# Antibody variants against a Finegoldia methyltransferase

The target was the inducible methylated-DNA--protein-cysteine methyltransferase from Finegoldia.

Target sequence: MRDIYKSKIGNILIESDGENITKCEFTDFFVEQGNDEIIEQCKRYLDDYFSGKITGQFDNILIDKSDYTTKILKLVCEIPYGMTATYTDIKEKYEEIFNVKTSARAVGRAIGSNDLMILVPCHRVIGKNNTLTGYKFGIEKKKYLLDLEKNNNLL

Starting antibody Fv: VH: EVQLVQSGAEVKKPGSSVKVSCKASGGFFSKHVISWVRQAPGQGLEWMGGIYPRFRYINYAQKFQGRVTITADESTSTAYMELSSLRSEDTAVYYCARNSLRSRSSYTASWGQGTLVTVSS VL: NFMLTQPHSVSESPGKTVTISCTRSSGNIGINYVYWYQQRPGSAPTTVIYRDDKRPSGVPDRFSGSIDSSSNSASLTISGLKTEDEADYYCQSAQSQNYQYVFGGGTKLTVL

Predicted structure:
């Protein structure tokens, strides 16, 4: 099932396999709208998020990526609403858990492959010295999401 | 500073099981690896397994696969190691250990005080 | 599976420098981090080197770690030896494909 969520900063394509959200990303495309319960739950979550409500983790997601990328994206999910982490922070946590060397570049590629925008909060991962170093859908969208969370973070 | 406090010494019969506890006194229990290491009398360190509680990433040393079970209880900040089908060769001091990145600029590692398990026939 | 081989014992005089080797039998030692542990008699181990060459807070800078890719080995170097450095020292590394962690056999350091 596919549907479009309209946000202030663009249309978001939502895909579901009937149990989990499998895609959530900005798009310029129009698709034939389908719907199921999980897509409705995702839309309600996005309503809360874009209204500035402090949101937690959306649970019904499927990360269909390599073992390495899935582990990196799960660590990205640990970054709280209104907070940020660097690519090096994610690298060091991965290395602590698995005792396997990686690089900030490899971490960046894994994060850049994220198909679940906002639900896996890759916009919360930033460069050294608070630099906005790329976002699949443009630095302006990344800045908007970060500003939204900062302006509404009560803690 | 994180402290790891283990359960007390135990005396066990061959064929039985032992469950050693390891309570962490600091925060962020689920977001750190807890490892289990044993040391037989007069011998070196031997890795048994570890857990990352947040995602339940659990690894066992091949030698202990099928006999060891490692679990964690986040509500009590306690990790557990259970070793079954005990033999006299399992007589050892059992340690838990935690490697931590305390902050962006520092790293600490904490070891429990050790738990002596004696298996005697 | 792989082994980490350490000398059984080393000795040196106070104020001098000692190096303890840790040689990996198979696989590239540079792929996984090496850790070093100190264990004094009757005590739990403590970590003196993490991630090849870094010291935890509170470990003196006279302890250093290094990796030598050409010999497939790690080394712990202790300079300015003190009598309290007399202990057993263990290296540790991992095999990433099956997440198996391995300790070296241990080295008894005697400070004469």
């Amino acid at each position: 099932m596919r549907d479009i969520y309209k946000s202030k900063i663009g249309n978001i394509l939502i895909e579901s396999d009937g149990e989990n959200i499998t895609k959530c990303e900005f798009t310029d495309f129009f698709v034939e709208q389908g719907n199921d319960e999980i897509i409705e739950q995702c839309k309600r979550y996005l309503d809360d998020y874009f209204s500035g409500k402090i949101t937690g983790q959306f649970d019904n997601i499927l990360i269909d990526k390599s073992d390495y990328t899935t582990k990196i994206l799960k660590l990205v999910c640990e970054i709280p609403y209104g907070m940020t982490a660097t690519y090096t922070d994610i690298k060091e946590k991965y290395e602590e858990i698995f005792n396997v060397k990686t690089s900030a570049r490899a971490v960046g590629r894994a994060i850049g492959s994220n198909d679940l925008m906002i639900l896996v909060p890759c916009h919360r991962v930033i460069g050294k010295n608070n630099t906005l170093t790329g976002y699949k859908f443009g630095i302006e969208k990344k800045k908007y999401l970060l500003d939204l969370e900062k302006n509404n973070n009560l803690l | 500073e994180v402290q790891l406090v283990q359960s007390g010494a135990e005396v066990k019969k061959p064929g039985s099981s032992v469950k050693v506890s390891c309570k962490a006194s600091g925060g962020f229990f689920s977001k750190h690896v807890i490892s289990w290491v044993r040391q037989a009398p007069g011998q070196g360190l031997e890795w048994m397994g570890g857990i990352y509680p947040r995602f339940r990433y659990i690894n066992y040393a091949q030698k202990f696969q099928g006999r060891v079970t490692i679990t964690a209880d986040e509500s009590t900040s306690t990790a557990y190691m259970e070793l079954s089908s005990l033999r006299s060769e399992d007589t050892a001091v059992y340690y838990c250990a935690r490697n931590s990145l305390r902050s962006r600029s520092s790293y600490t590692a904490s070891w429990g005080q050790g738990t002596l398990v004696t298996v005697s026939s | 599976n792989f082994m980490l081989t350490q000398p059984h014992s080393v000795s040196e005089s106070p104020g001098k420098t000692v190096t303890i080797s840790c040689t990996r039998s198979s696989g590239n030692i540079g792929i996984n981090y090496v850790y070093w542990y100190q264990q004094r008699p009757g005590s739990a181990p403590t970590t003196v080197i993490y991630r090849d060459d870094k010291r935890p807070s509170g470990v003196p800078d006279r302890f250093s770690g290094s990796i030598d890719s050409s010999s497939n080995s790690a080394s712990l170097t202790i300079s300015g030896l003190k009598t309290e450095d007399e202990a057993d020292y263990y290296c540790q590394s991992a095999q990433s494909q099956n997440y198996q962690y391995v300790f070296g056999g241990g080295t008894k350091l005697t400070v004469l």

All structures and binding outcomes here were computed predictions, and none was measured experimentally.

## CDR-L3 and CDR-H3

The first variant changed L:Tyr101 to Lys, and the calculation showed no real preference. (H: and L: mark the binder's heavy and light chains, target residues have no prefix, and each chain is numbered sequentially.) The tyrosine had rested against the target's Asn99, which lysine only grazed, while L:Tyr99 gained contact with Val100. The ring seemed dispensable, and the starting design remained the template, the best design so far and the basis for the next change.

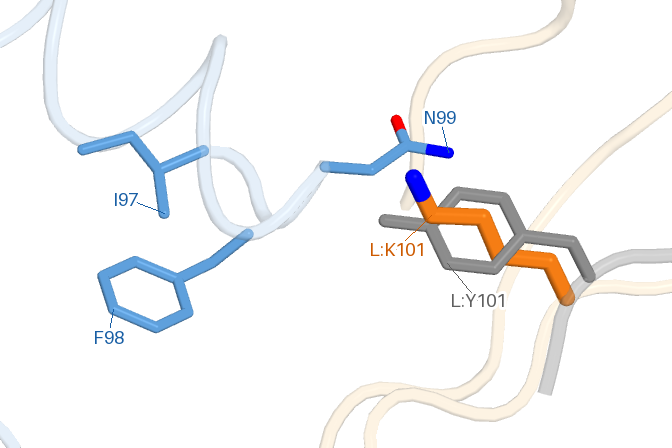
L:Tyr101 to Lys near Ile97, Phe98 and Asn99, with the old side chain gray, the new one orange and target residues blue. Each close-up shows one of several predicted models, with close polar atoms joined by dashes; the text goes by what most predictions agree on, which may be fewer bonds.

Changing H:Ser100 to Asp also left predicted binding about level, and the template was kept. Serine had only brushed Glu96, and aspartate made no lasting contact, so there was apparently little to lose.

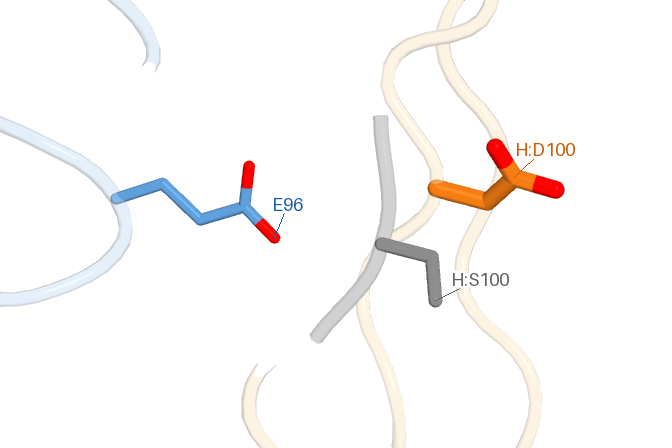
H:Ser100 to Asp, shown with the target's Glu96.

## CDR-H2 and the helix bearing Glu78

H:Phe55 to Ile gave a better predicted binder, which became the template. Phenylalanine had lain against Lys74 and Glu78, whereas isoleucine met Lys74 and Leu75, suggesting that a compact, branched hydrophobe suited this helix surface.

Other contacts shifted too, and may have contributed. H:Tyr52 settled against Glu78 and hydrogen-bonded to it, and H:Arg104 formed a salt bridge with Glu92. Meanwhile, H:Arg54 lost its salt bridge to Glu78, and L:Tyr99 its hydrogen bond to Lys71.

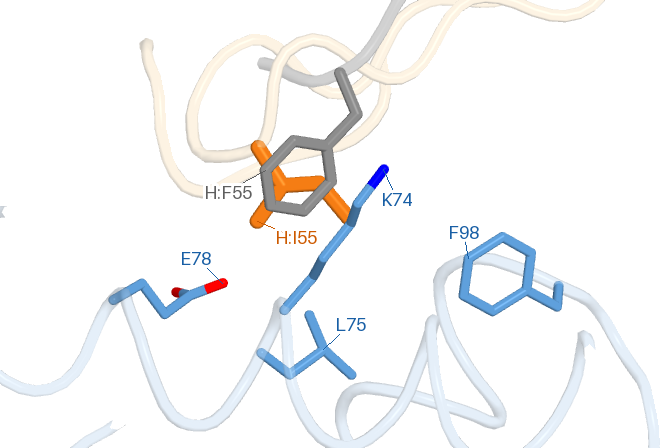
H:Phe55 to Ile among the target's Lys74, Leu75, Glu78 and Phe98.

H:Tyr52 to Phe was disfavored by the calculation and set aside. Tyrosine had touched Glu78, Lys93 and Ile97 while hydrogen-bonding to Glu78. Phenylalanine, lacking the hydroxyl, kept only Ile97. The hydroxyl probably helped seat the ring, and the return of the salt bridge between H:Arg54 and Glu78 did not make up for its removal.

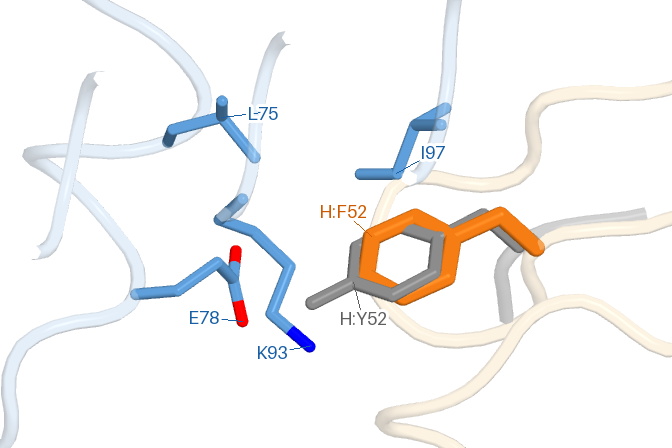
H:Tyr52 to Phe beside the target's Leu75, Glu78, Lys93 and Ile97.

## The CDR3 loops near Phe98 and Glu92

Changing L:Tyr99 to Val produced a poorer predicted binder than the template. The tyrosine had spanned Lys71, Phe98 and Val100 and formed a hydrogen bond with Asp67. Valine, presumably too short for that span, scarcely reached Phe98. The salt bridge from H:Arg104 to Glu92 also disappeared.

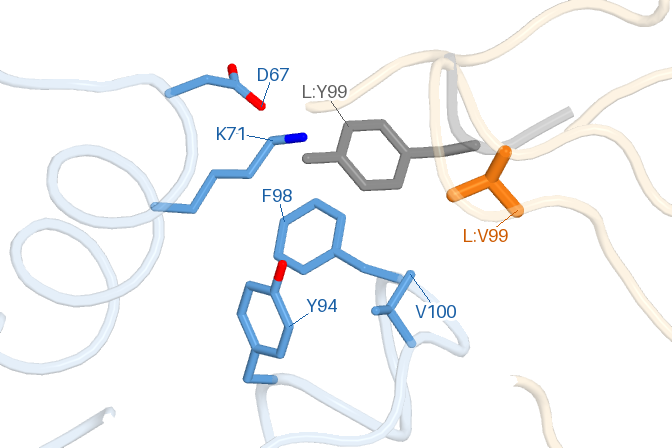
L:Tyr99 to Val with the target's Asp67, Lys71, Tyr94, Phe98 and Val100.

H:Arg104 to Tyr was likewise disfavored by the calculation. Arginine had lain along Glu92 and paired with its negative charge, whereas the neutral tyrosine found no stable partner. H:Ile55 also lost touch with Lys74, so the cost may have extended beyond the salt bridge.

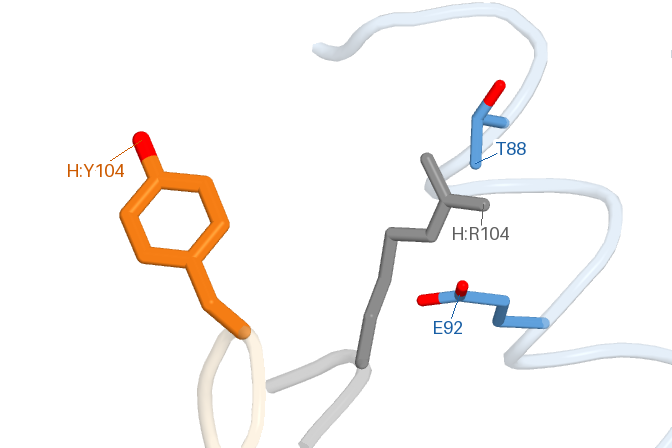
H:Arg104 to Tyr near the target's Thr88 and Glu92.

## CDR-H2 between Glu78 and Ile97

With H:Tyr52 changed to Ile, the variant was a far poorer predicted binder and could not be placed reliably on the target. Isoleucine offered neither the hydroxyl that had bonded to Glu78 nor the flat ring. Since phenylalanine had cost less, both features probably mattered.

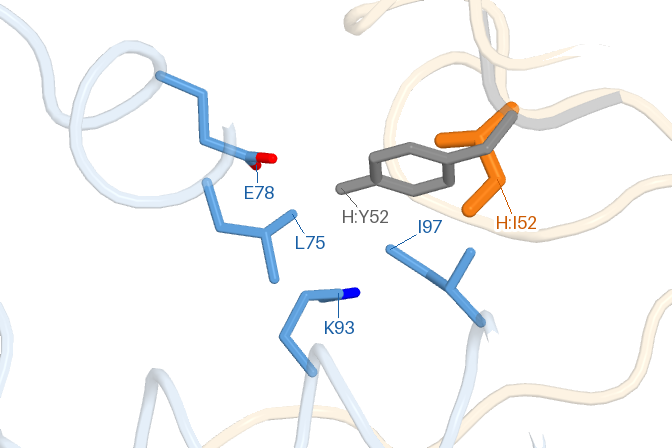
H:Tyr52 to Ile, overlaid on the template's pose with the target's Leu75, Glu78, Lys93 and Ile97.

## CDR-L1 and CDR-H3

L:Ile31 to Arg was favored by the calculation and entered the template. Both residues made the same hydrogen bond from their backbone to that of Lys101. Such a bond needs no particular side chain, and the contacts did not explain the gain.

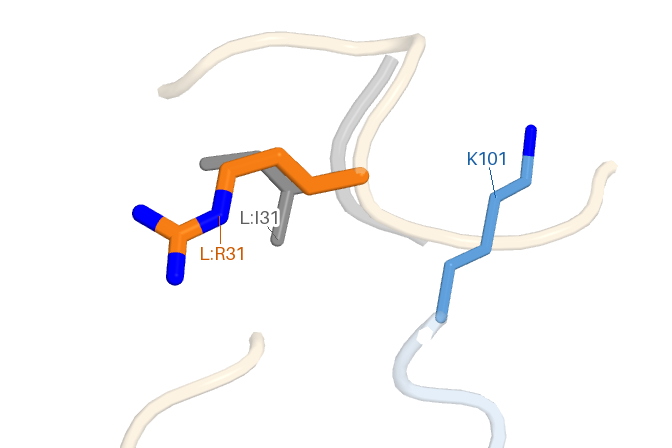
L:Ile31 to Arg beside the target's Lys101.

H:Arg104 to Lys made little difference to predicted binding, and arginine stayed. Lysine preserved the positive charge but held no steady contact with Glu92 or any other target residue. The salt bridge therefore seemed inessential, and its loss alone was unlikely to explain the earlier tyrosine result.

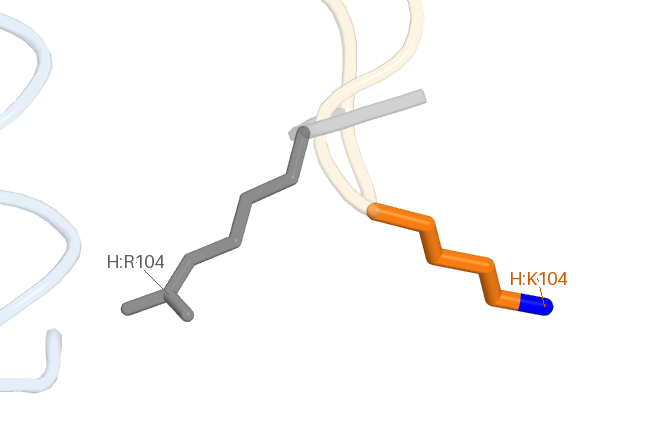
H:Arg104 to Lys, with the template overlaid on the new pose and no target residue close enough to draw.

## CDR-H2 across the target's helices

Changing H:Ile55 to Leu yielded a poorer predicted binder, so isoleucine was retained. In this template isoleucine touched Lys74, Leu75 and Glu78. Leucine missed Leu75, as phenylalanine had, and H:Tyr57 lost contact with Ile97. Because leucine and isoleucine are isomers, the difference pointed to shape: branching nearer the backbone may have helped fill the space beside Leu75.

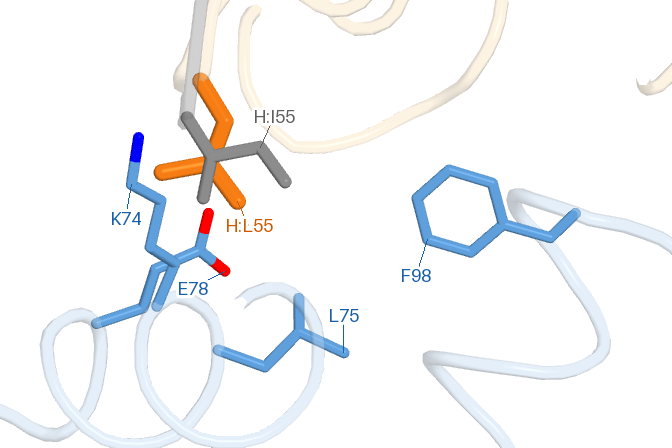
H:Ile55 to Leu among the target's Lys74, Leu75, Glu78 and Phe98.

H:Tyr57 to Arg was strongly disfavored by the calculation, which found no dependable arrangement for the complex. The tyrosine had covered Ile97 and Phe98. A flexible, charged side chain was probably a poor substitute for a ring on this hydrophobic patch.

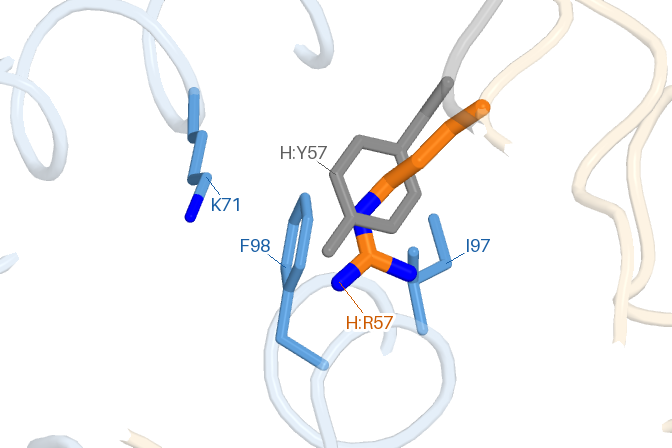
H:Tyr57 to Arg near the target's Lys71, Ile97 and Phe98.

H:Arg54 to Glu made a better predicted binder and was carried forward. Arginine had leaned on Glu78 without a salt bridge, and glutamate kept that contact while bringing two negative charges together. H:Tyr52 also lost its hydrogen bond and packing with Glu78, and H:Ile55 its contact with Lys74. These shifts would ordinarily be liabilities, and they left the improvement unexplained.

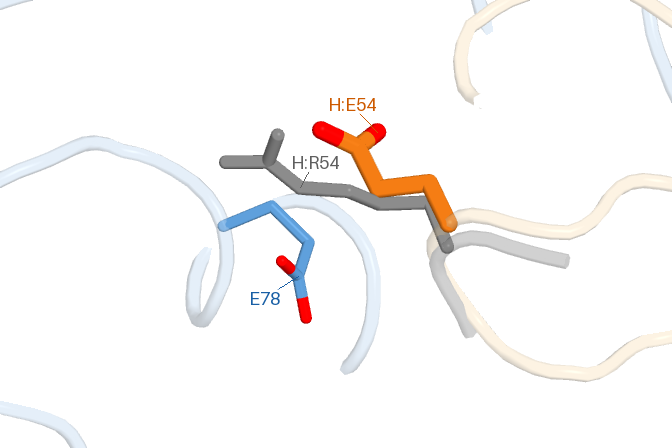
H:Arg54 to Glu beside the target's Glu78.

The next change, H:Glu54 to Gly, was favored by the calculation over that new template and replaced it. Glycine hardly met Glu78, and the pairing of like charges was gone. H:Lys31 formed a salt bridge with Glu78, while H:Tyr52 regained its hydrogen bond and packing there. Across arginine, glutamate and glycine, the predictions improved as the residue shrank, suggesting that room mattered more here than charge.

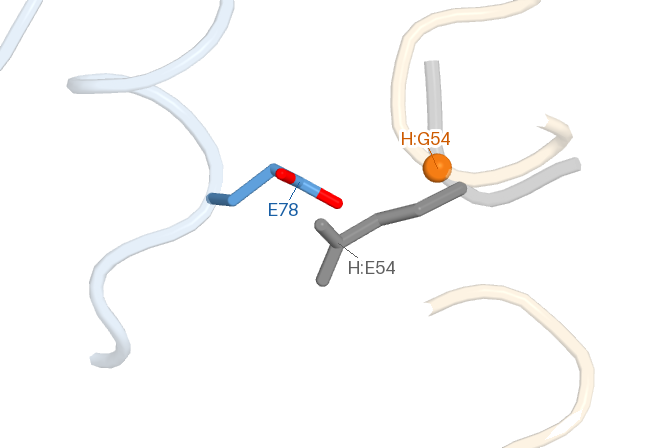
H:Glu54 to Gly beside the target's Glu78.

## The base of CDR-H3

For H:Asn99 to Leu, predicted binding was essentially unchanged, and the template stood. Asparagine had made only glancing contact with Glu96, and leucine held none. Like neighboring H:Ser100, this residue appeared to contribute little directly.

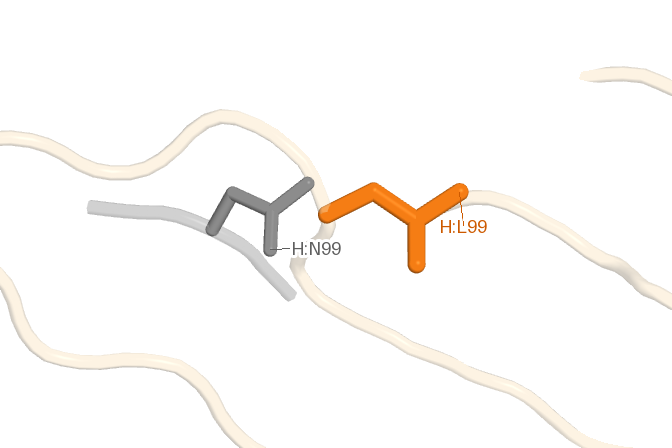
H:Asn99 to Leu, with no target residue near enough to be shown.

## The whole interface

The best design combined H:Phe55 to Ile, L:Ile31 to Arg and H:Arg54 to Gly, the last by way of glutamate. It was a far better predicted binder than the start, with a confidently modelled interface.

Final sequence: VH: EVQLVQSGAEVKKPGSSVKVSCKASGGFFSKHVISWVRQAPGQGLEWMGGIYPGIRYINYAQKFQGRVTITADESTSTAYMELSSLRSEDTAVYYCARNSLRSRSSYTASWGQGTLVTVSS VL: NFMLTQPHSVSESPGKTVTISCTRSSGNIGRNYVYWYQQRPGSAPTTVIYRDDKRPSGVPDRFSGSIDSSSNSASLTISGLKTEDEADYYCQSAQSQNYQYVFGGGTKLTVL

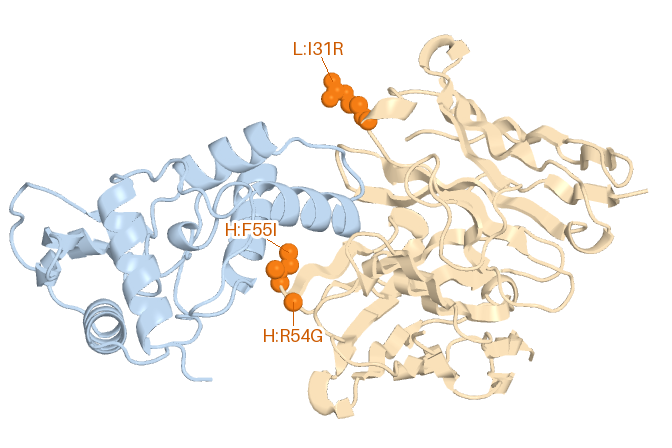
The final complex, with the target pale blue, the binder pale orange and side chains that differ from the start as orange spheres.

Against this target, the predictions favored tyrosines at three positions: H:Tyr52 between Glu78, Lys93 and Ile97; H:Tyr57 over Ile97 and Phe98; and L:Tyr99 reaching from Asp67 to Phe98 and Val100. They also preferred a compact, beta-branched hydrophobe at H:55, glycine at H:54 and, for unclear reasons, arginine at L:31.

Polar contacts surrounded this core, including salt bridges from H:Lys31 to Glu78 and L:Asp52 to Lys101 and a hydrogen bond from L:Tyr33 to Glu95, though those binder residues were never varied. H:99, H:100 and L:101 each tolerated the one change tried, and H:104 accepted lysine. The changes to avoid, by these predictions, were removing the hydroxyl at H:52, giving up any of the three rings, and placing leucine or phenylalanine at H:55 or tyrosine at H:104.